# Nanobody design against the UPF0102 protein DES45_104417

This site asks a binder to cover greasy surface while accommodating positive charge. On DES45_104417, a UPF0102 protein from Hyphomicrobiales, leucine-rich helices and neighbouring strands present hydrophobic side chains interspersed with arginines. All structures here are models, and all binding effects are predicted from them rather than measured.

Target sequence: MRNALERRRATFLRGLGAERVALLFLLMKGYRPLARRYAAAGGEIDLIVMRGDTIAFVEVKARGLMDDALAAITPAKRRRFSRAARAWLSRHPWAATKTWRADAVFVAPRRWPRHLPAAFELEMS

Starting nanobody (VHH): QVQLQESGGGLEQPGGSLRLSCATSGVDFELSVTGWYRQAPGKQRELVATFPFFGFAGYADFVEGRFTISRDNAKNTVYLQMNGLRPEDTAVYYCHAREFDLDAFRVSDYWGQGTQVTVSS

Predicted starting complex, target first:
């Protein structure tokens, strides 16, 4: 029973791309979708989602090892990501009173997705 | 068309048990979270339990292990087994489904009509 359920879940997830797997995983955790593939100010954010008082700007990484995926989020990438987050916030004044967070979701073949809240700090100044 | 219909509410004594049922139709369980909320008079609706396709059932802190959510796929029915009932559990209990449309980047919430649970002191 457990092995059959795990195989069914793995087959279903394999049919989705990494971004859709990440989105589904976040939605199952109670997040609401705000934006996807947001590009502004020379940066890109894969997903922007919200749960409660927290807005999460999400980087999706489709890598085999978490350490390698974290290393790929370089200081330069964090700066570009933060510029895009600031641009999005400037266009959504209602978000000014919310808590802002940069998250990562790691998606790998044959593995359960991993959500790392506050994976790096947003550079808001 | 998503439709949710609750049943199984009623009057119980403290310490008693009830089993709530939610008959579902049109729910894509692979792309949804189903669950139960409750609303007591004069209070805001609050989450009781969730049953996502992925992961484990979730429970509000006040449940304290007394309630169990489950699903029967053959019957398209979500259950809430309520044991150790207390007067503060008195409320209207609502079945809820949150469906995800990944391509449209949208979530939709569906509610049943509610079933009254009353626990007399």
């Amino acid at each position: 029973m457990r092995n059959a359920l795990e195989r069914r879940r793995a087959t279903f997830l394999r049919g989705l791309g990494a971004e859709r797997v990440a989105l589904l995983f976040l939605l199952m955790k109670g997040y609401r979708p705000l934006a996807r593939r947001y590009a502004a100010a020379g940066g890109e954010i894969d997903l922007i989602v919200m749960r409660g008082d927290t807005i999460a700007f999400v980087e999706v990484k489709a890598r085999g090892l978490m350490d390698d995926a974290l290393a790929a989020i370089t200081p330069a990438k964090r700066r570009r990501f933060s510029r895009a987050a600031r641009a999005w916030l400037s266009r959504h004044p209602w978000a000014a009173t919310k808590t802002w967070r940069a998250d990562a979701v790691f998606v790998a073949p044959r593995r359960w997705p991993r959500h790392l809240p506050a994976a790096f700090e947003l550079e808001m100044s | 068309q998503v439709q949710l219909q609750e049943s199984g509410g009623g009057l119980e004594q403290p310490g008693g048990s009830l089993r709530l049922s939610c008959a579902t139709s049109g729910v894509d369980f692979e792309l949804s979270v189903t669950g139960w909320y409750r609303q007591a008079p004069g209070k805001q609706r609050e989450l009781v339990a969730t049953f996502p396709f992925f992961g484990f059932a979730g429970y509000a802190d006040f449940v304290e292990g007394r309630f169990t959510i489950s699903r029967d796929n053959a019957k398209n029915t979500v259950y809430l087994q309520m044991n150790g009932l207390r007067p503060e559990d008195t409320a209207v209990y609502y079945c809820h489904a949150r469906e995800f449309d990944l391509d449209a980047f949208r979530v939709s919430d569906y509610w049943g009509q509610g079933t009254q649970v009353t626990v007399s002191s």

Numbering runs sequentially along each chain, without an antibody scheme. Each candidate adds substitutions to the template, meaning the best design so far, and is compared with it.

## The CDR loops against the helices and strands

The first candidate carries F53L, F105H and V107E, and its predicted affinity is much worse. In the template, binder F53 only grazes the target, while F105 in CDR3 lies against target L23, L47 and the P33 to R36 stretch, and V107 covers target L27 and P33. The candidate has no reliable modelled pose. Putting histidine and glutamate on this largely nonpolar patch is a plausible cause, though the substitutions cannot be separated.

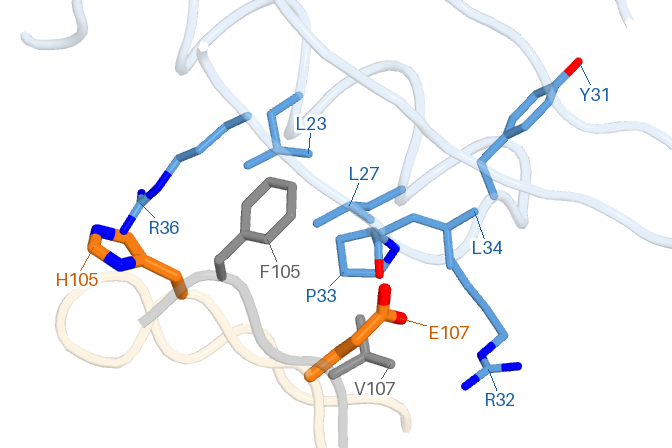
F105H and V107E overlaid on the template's pose near target L23, L27 and P33, with old side chains gray, new ones orange and target residues blue. Throughout, dashed lines are the polar contacts of just the one model drawn; the discussion ignores those that don't recur across predictions.

The complex bearing V33T and F54A is likely far looser than the template's. Binder V33 in CDR1 just reaches target M28, whereas F54 in CDR2 spreads over target R9, F12, L13, L24, M28 and W112. Alanine would leave much of that surface bare, and threonine adds polarity beside methionine. These are inferences, since no dependable pose emerges.

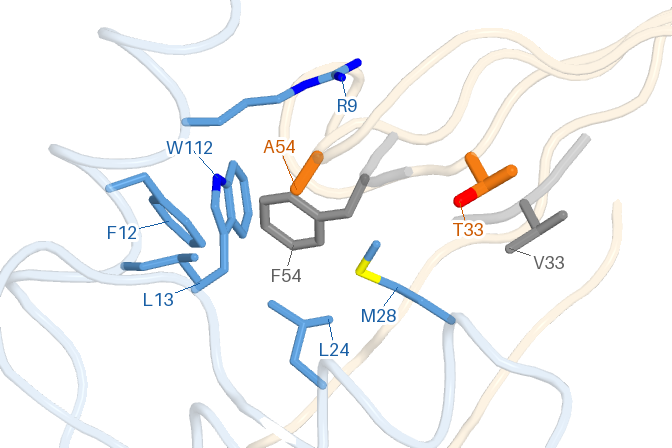
F54A and V33T with target R9, F12, L13, L24, M28 and W112.

With S32D and F53I, binding is expected to decrease. Binder position 32 gives up its faint touch on target M28, while I53 packs against M28 and makes a backbone hydrogen bond to target R9. However, binder E30 and F54 come off target F12, and binder L102 loses its backbone hydrogen bond to target R36. Those losses may outweigh the gains.

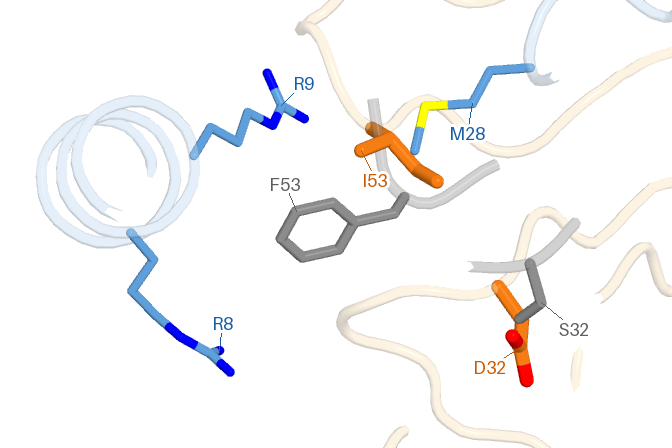
F53I and S32D with target R8, R9 and M28.

The candidate combining V33R, F54E and V107L is predicted to be a much weaker binder. It has no trustworthy pose. Leucine keeps binder position 107 hydrophobic, but the other substitutions put charges beside target M28 and into the patch that binder F54 covers. Burying them would probably be costly, even with target R9 near the glutamate.

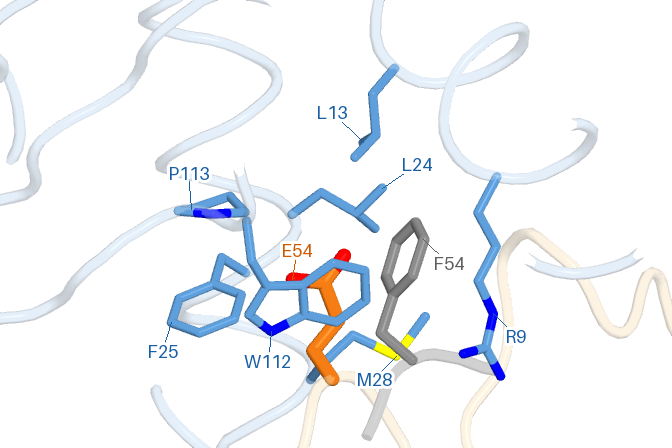
F54E overlaid on the template's pose, among target R9, L13, L24, M28 and W112.

E30Y, F53I and F100G together lower predicted affinity sharply. In the template, binder E30 forms a salt bridge with target R8, and F100 in CDR3 rests on target L24, L27 and M28. Tyrosine cannot keep the charge pair, and glycine removes the ring while making the loop more flexible. Without a credible pose, their shares of the loss are unknown.

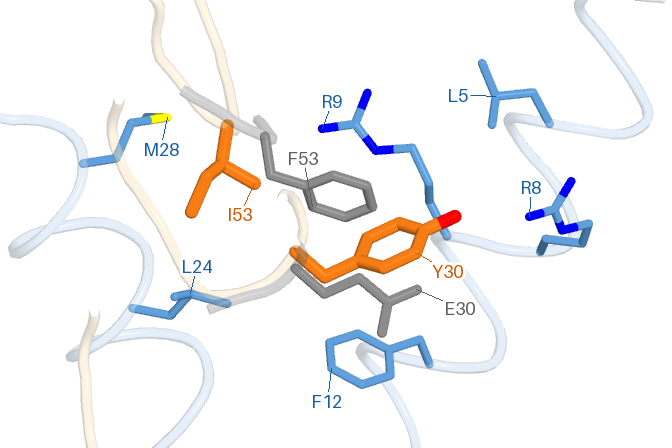
E30Y and F53I near target R8, R9, F12 and M28.

## CDR1 and CDR2 near target M28

The complex with L31K and V33I is likely tighter than the template's. Binder L31 lies on target L24, whereas K31 finds no lasting partner. Isoleucine at 33 extends the valine's marginal contact into packing on target L27 and M28. Binder F53 also settles onto target L24 and M28, and T50 hydrogen-bonds to the M28 backbone, although binder E30 leaves target F12 and F100 leaves M28. Better filling around the helix may explain the gain, but neither substitution is tested alone. Both enter the template.

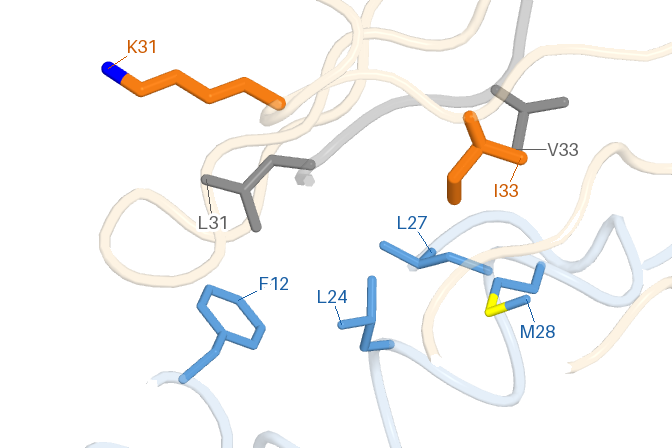
V33I and L31K with target F12, L24, L27 and M28.

## The arginines around the site

With D103K, binding is expected to fall. Binder D103 in CDR3 makes a salt bridge with target R20 and a backbone hydrogen bond to target R36, while lysine only brushes them. Binder L102 also trades its backbone bond to R36 for one to R20, and F105 slips off target L34. Reversing the charge between these arginines probably unsettles this part of the loop.

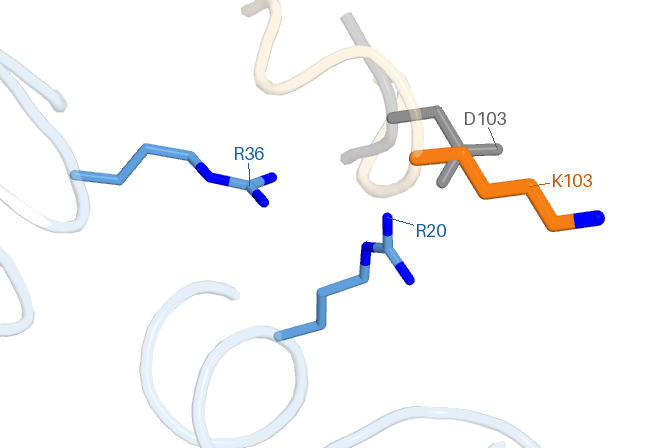
D103K with target R20 and R36.

The G55L candidate is predicted to be a weaker binder. Glycine at this CDR2 position skims target L5, R9 and W112, and leucine packs on target R9, L13, L24 and W112. Binder P52 gains contact with target M28, but F53 loses it and F54 loses W112. The leucine seems to compete with its neighbours for the same surface.

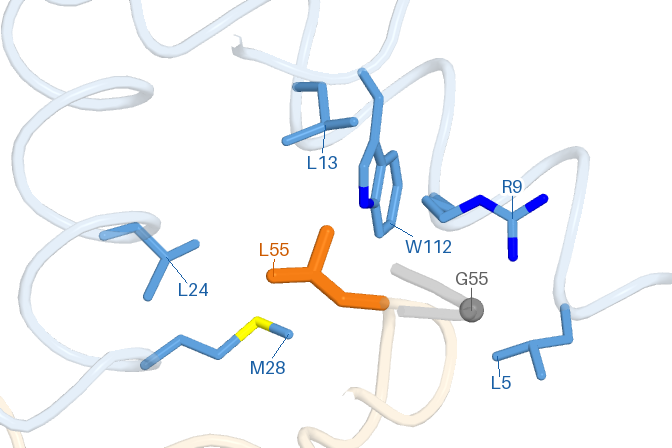
G55L among target L5, R9, L13, L24 and W112.

G55K leaves predicted affinity about the same. The lysine makes no persistent target contact, and binder F54 loses a backbone hydrogen bond to target R9. Position 55 can evidently hold a long side chain, perhaps provided that it stays out of the packed interface. The template keeps glycine.

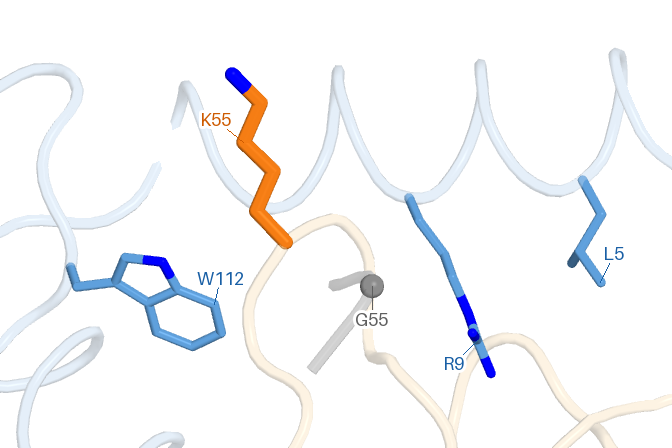
G55K beside target L5, R9 and W112.

The complex bearing D109M is likely looser. Binder D109 in CDR3 forms a salt bridge with target R32, and methionine still lies against that arginine but cannot offset its charge. Binder R98 shifts its hydrogen bond from the backbone of target L27 to that of G30, and the binder's L102 bond to target R36 and F105 packing on target L34 disappear. Nonpolar contact appears to be a poor replacement for the ion pair.

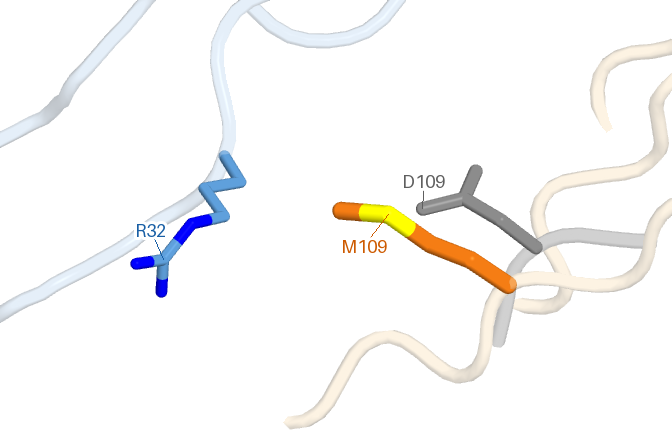
D109M with target R32.

When F100G joins D103K, binding is expected to drop steeply. No convincing pose is found. Glycine removes the binder's ring from target L24 and L27, while lysine removes the salt bridge to target R20. The loss exceeds that from D103K alone, which suggests that the side chain at 100 matters in its own right.

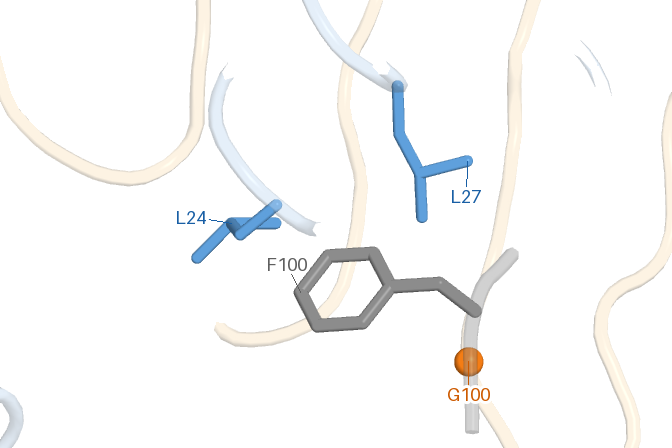
F100G overlaid on the template's pose beside target L24 and L27.

## CDR2 and CDR3 along the helical face

The candidate with F54L, R98L and F100Y is predicted to be a stronger binder. Binder L54 keeps the phenylalanine's contacts with target R9, F12 and W112, gives up L13 and L24, and adds packing on R8 and a backbone hydrogen bond to W112. Binder Y100 covers target L24 and L27 as F100 does.

Binder R98 hydrogen-bonds to the backbone of target L27 and Y31, but holds its positive charge close to target R32. L98 instead packs on L27 and R32, plausibly relieving repulsion. In the binder's framework, Y37 gains a hydrogen bond to target R32 and Q44 one to target D53, while in CDR3 the L102 bond to target R36 is lost. This comparison cannot divide the credit, and all three substitutions enter the template.

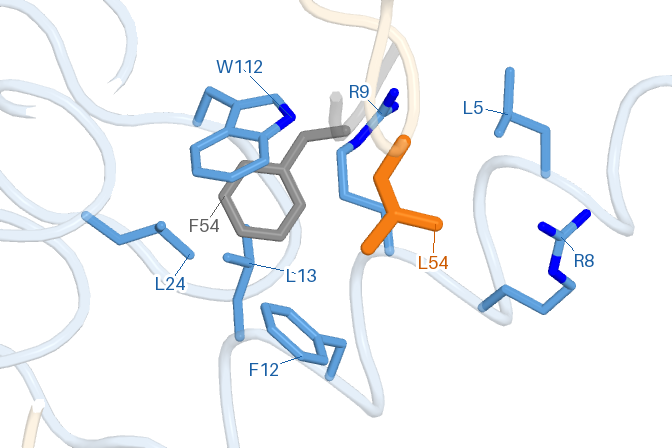
F54L among target R8, R9, F12, L13, L24 and W112.

Y100F, restoring the phenylalanine, worsens predicted affinity. The ring stays on target L24 but leaves L27, and binder Q44 loses its bond to target D53. Tyrosine is therefore favored in this template. Its hydroxyl has no identified partner on the target, so it may help by positioning the ring.

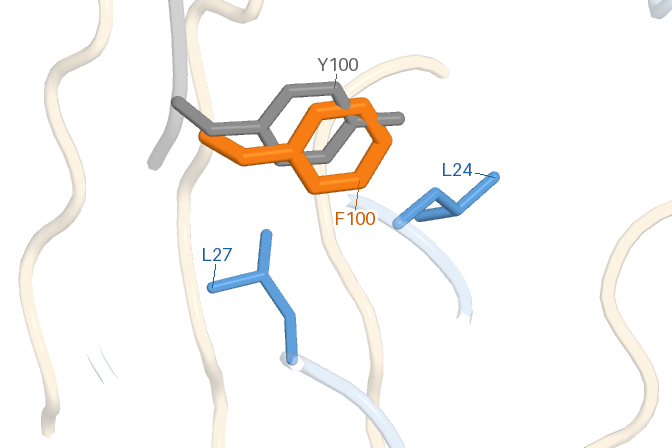
Y100F with target L24 and L27.

The complex carrying L54S, G55R and D103S is likely much looser. It has no reliable pose to inspect. Serine at binder position 54 offers little cover for target F12 and W112, arginine at 55 brings positive charge near target R9, and serine at 103 cannot form the salt bridge to target R20. Any of these could contribute.

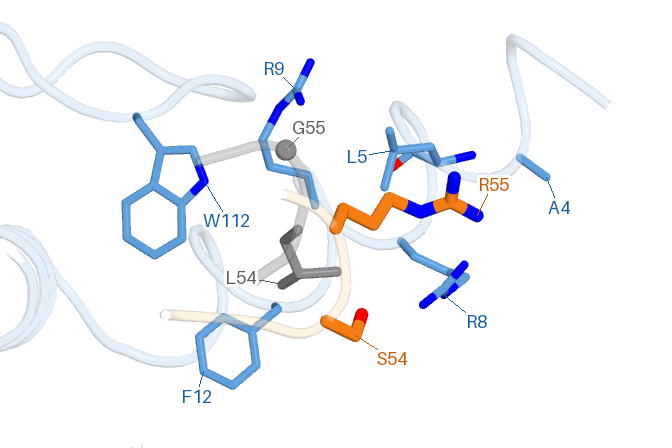
L54S and G55R overlaid on the template's pose near target R8, R9, F12 and W112.

With P52A, binding is expected to increase. Binder P52 has no consistent target contact, whereas alanine packs on target M28. Binder I33 now reaches target L24, F56 packs on target R9, and G55 makes a backbone hydrogen bond to R9. Binder F53 leaves target M28 and W112, and the Q44 bond to target D53 is lost. Removing proline's backbone constraint may let CDR2 settle into a better fit. The substitution is kept.

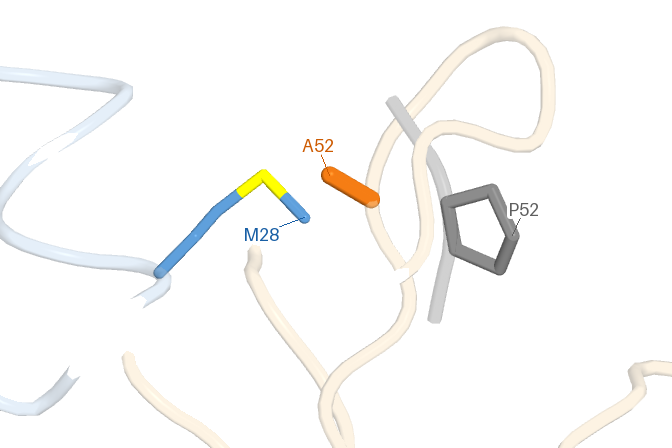
P52A beside target M28, with the previous binder overlaid on the new pose.

## The whole interface

The best design overall carries L31K, V33I, P52A, F54L, R98L and F100Y. It is predicted to bind far better than the starting nanobody, with a confidently modelled interface.

Final sequence: QVQLQESGGGLEQPGGSLRLSCATSGVDFEKSITGWYRQAPGKQRELVATFAFLGFAGYADFVEGRFTISRDNAKNTVYLQMNGLRPEDTAVYYCHALEYDLDAFRVSDYWGQGTQVTVSS

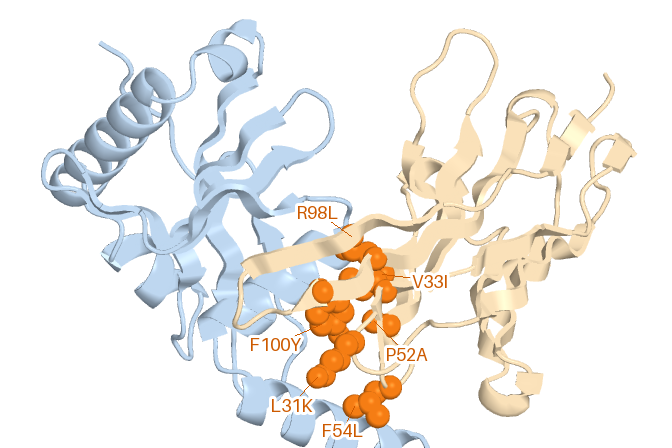
The final complex, with the target pale blue, the binder pale orange and side chains that differ from the start as orange spheres.

The predictions favor hydrophobic cover over target L24, L27 and M28, shared among binder I33, A52, L98 and Y100. Small alanine is preferred to proline at 52, and tyrosine to phenylalanine at 100. Binder F53, L54 and F56 together cover the patch around target R9, F12 and W112, while F105 and V107 supply nonpolar contact around target P33. At the edges, the models favor acidic side chains, with binder D103 facing target R20 and D109 facing target R32.

They disfavor removing either aspartate, or crowding CDR2 with leucine at 55. Small or charged residues at 54, glycine at 100 and polar residues at 33, 105 or 107 also look best avoided, although that evidence comes only from combined substitutions.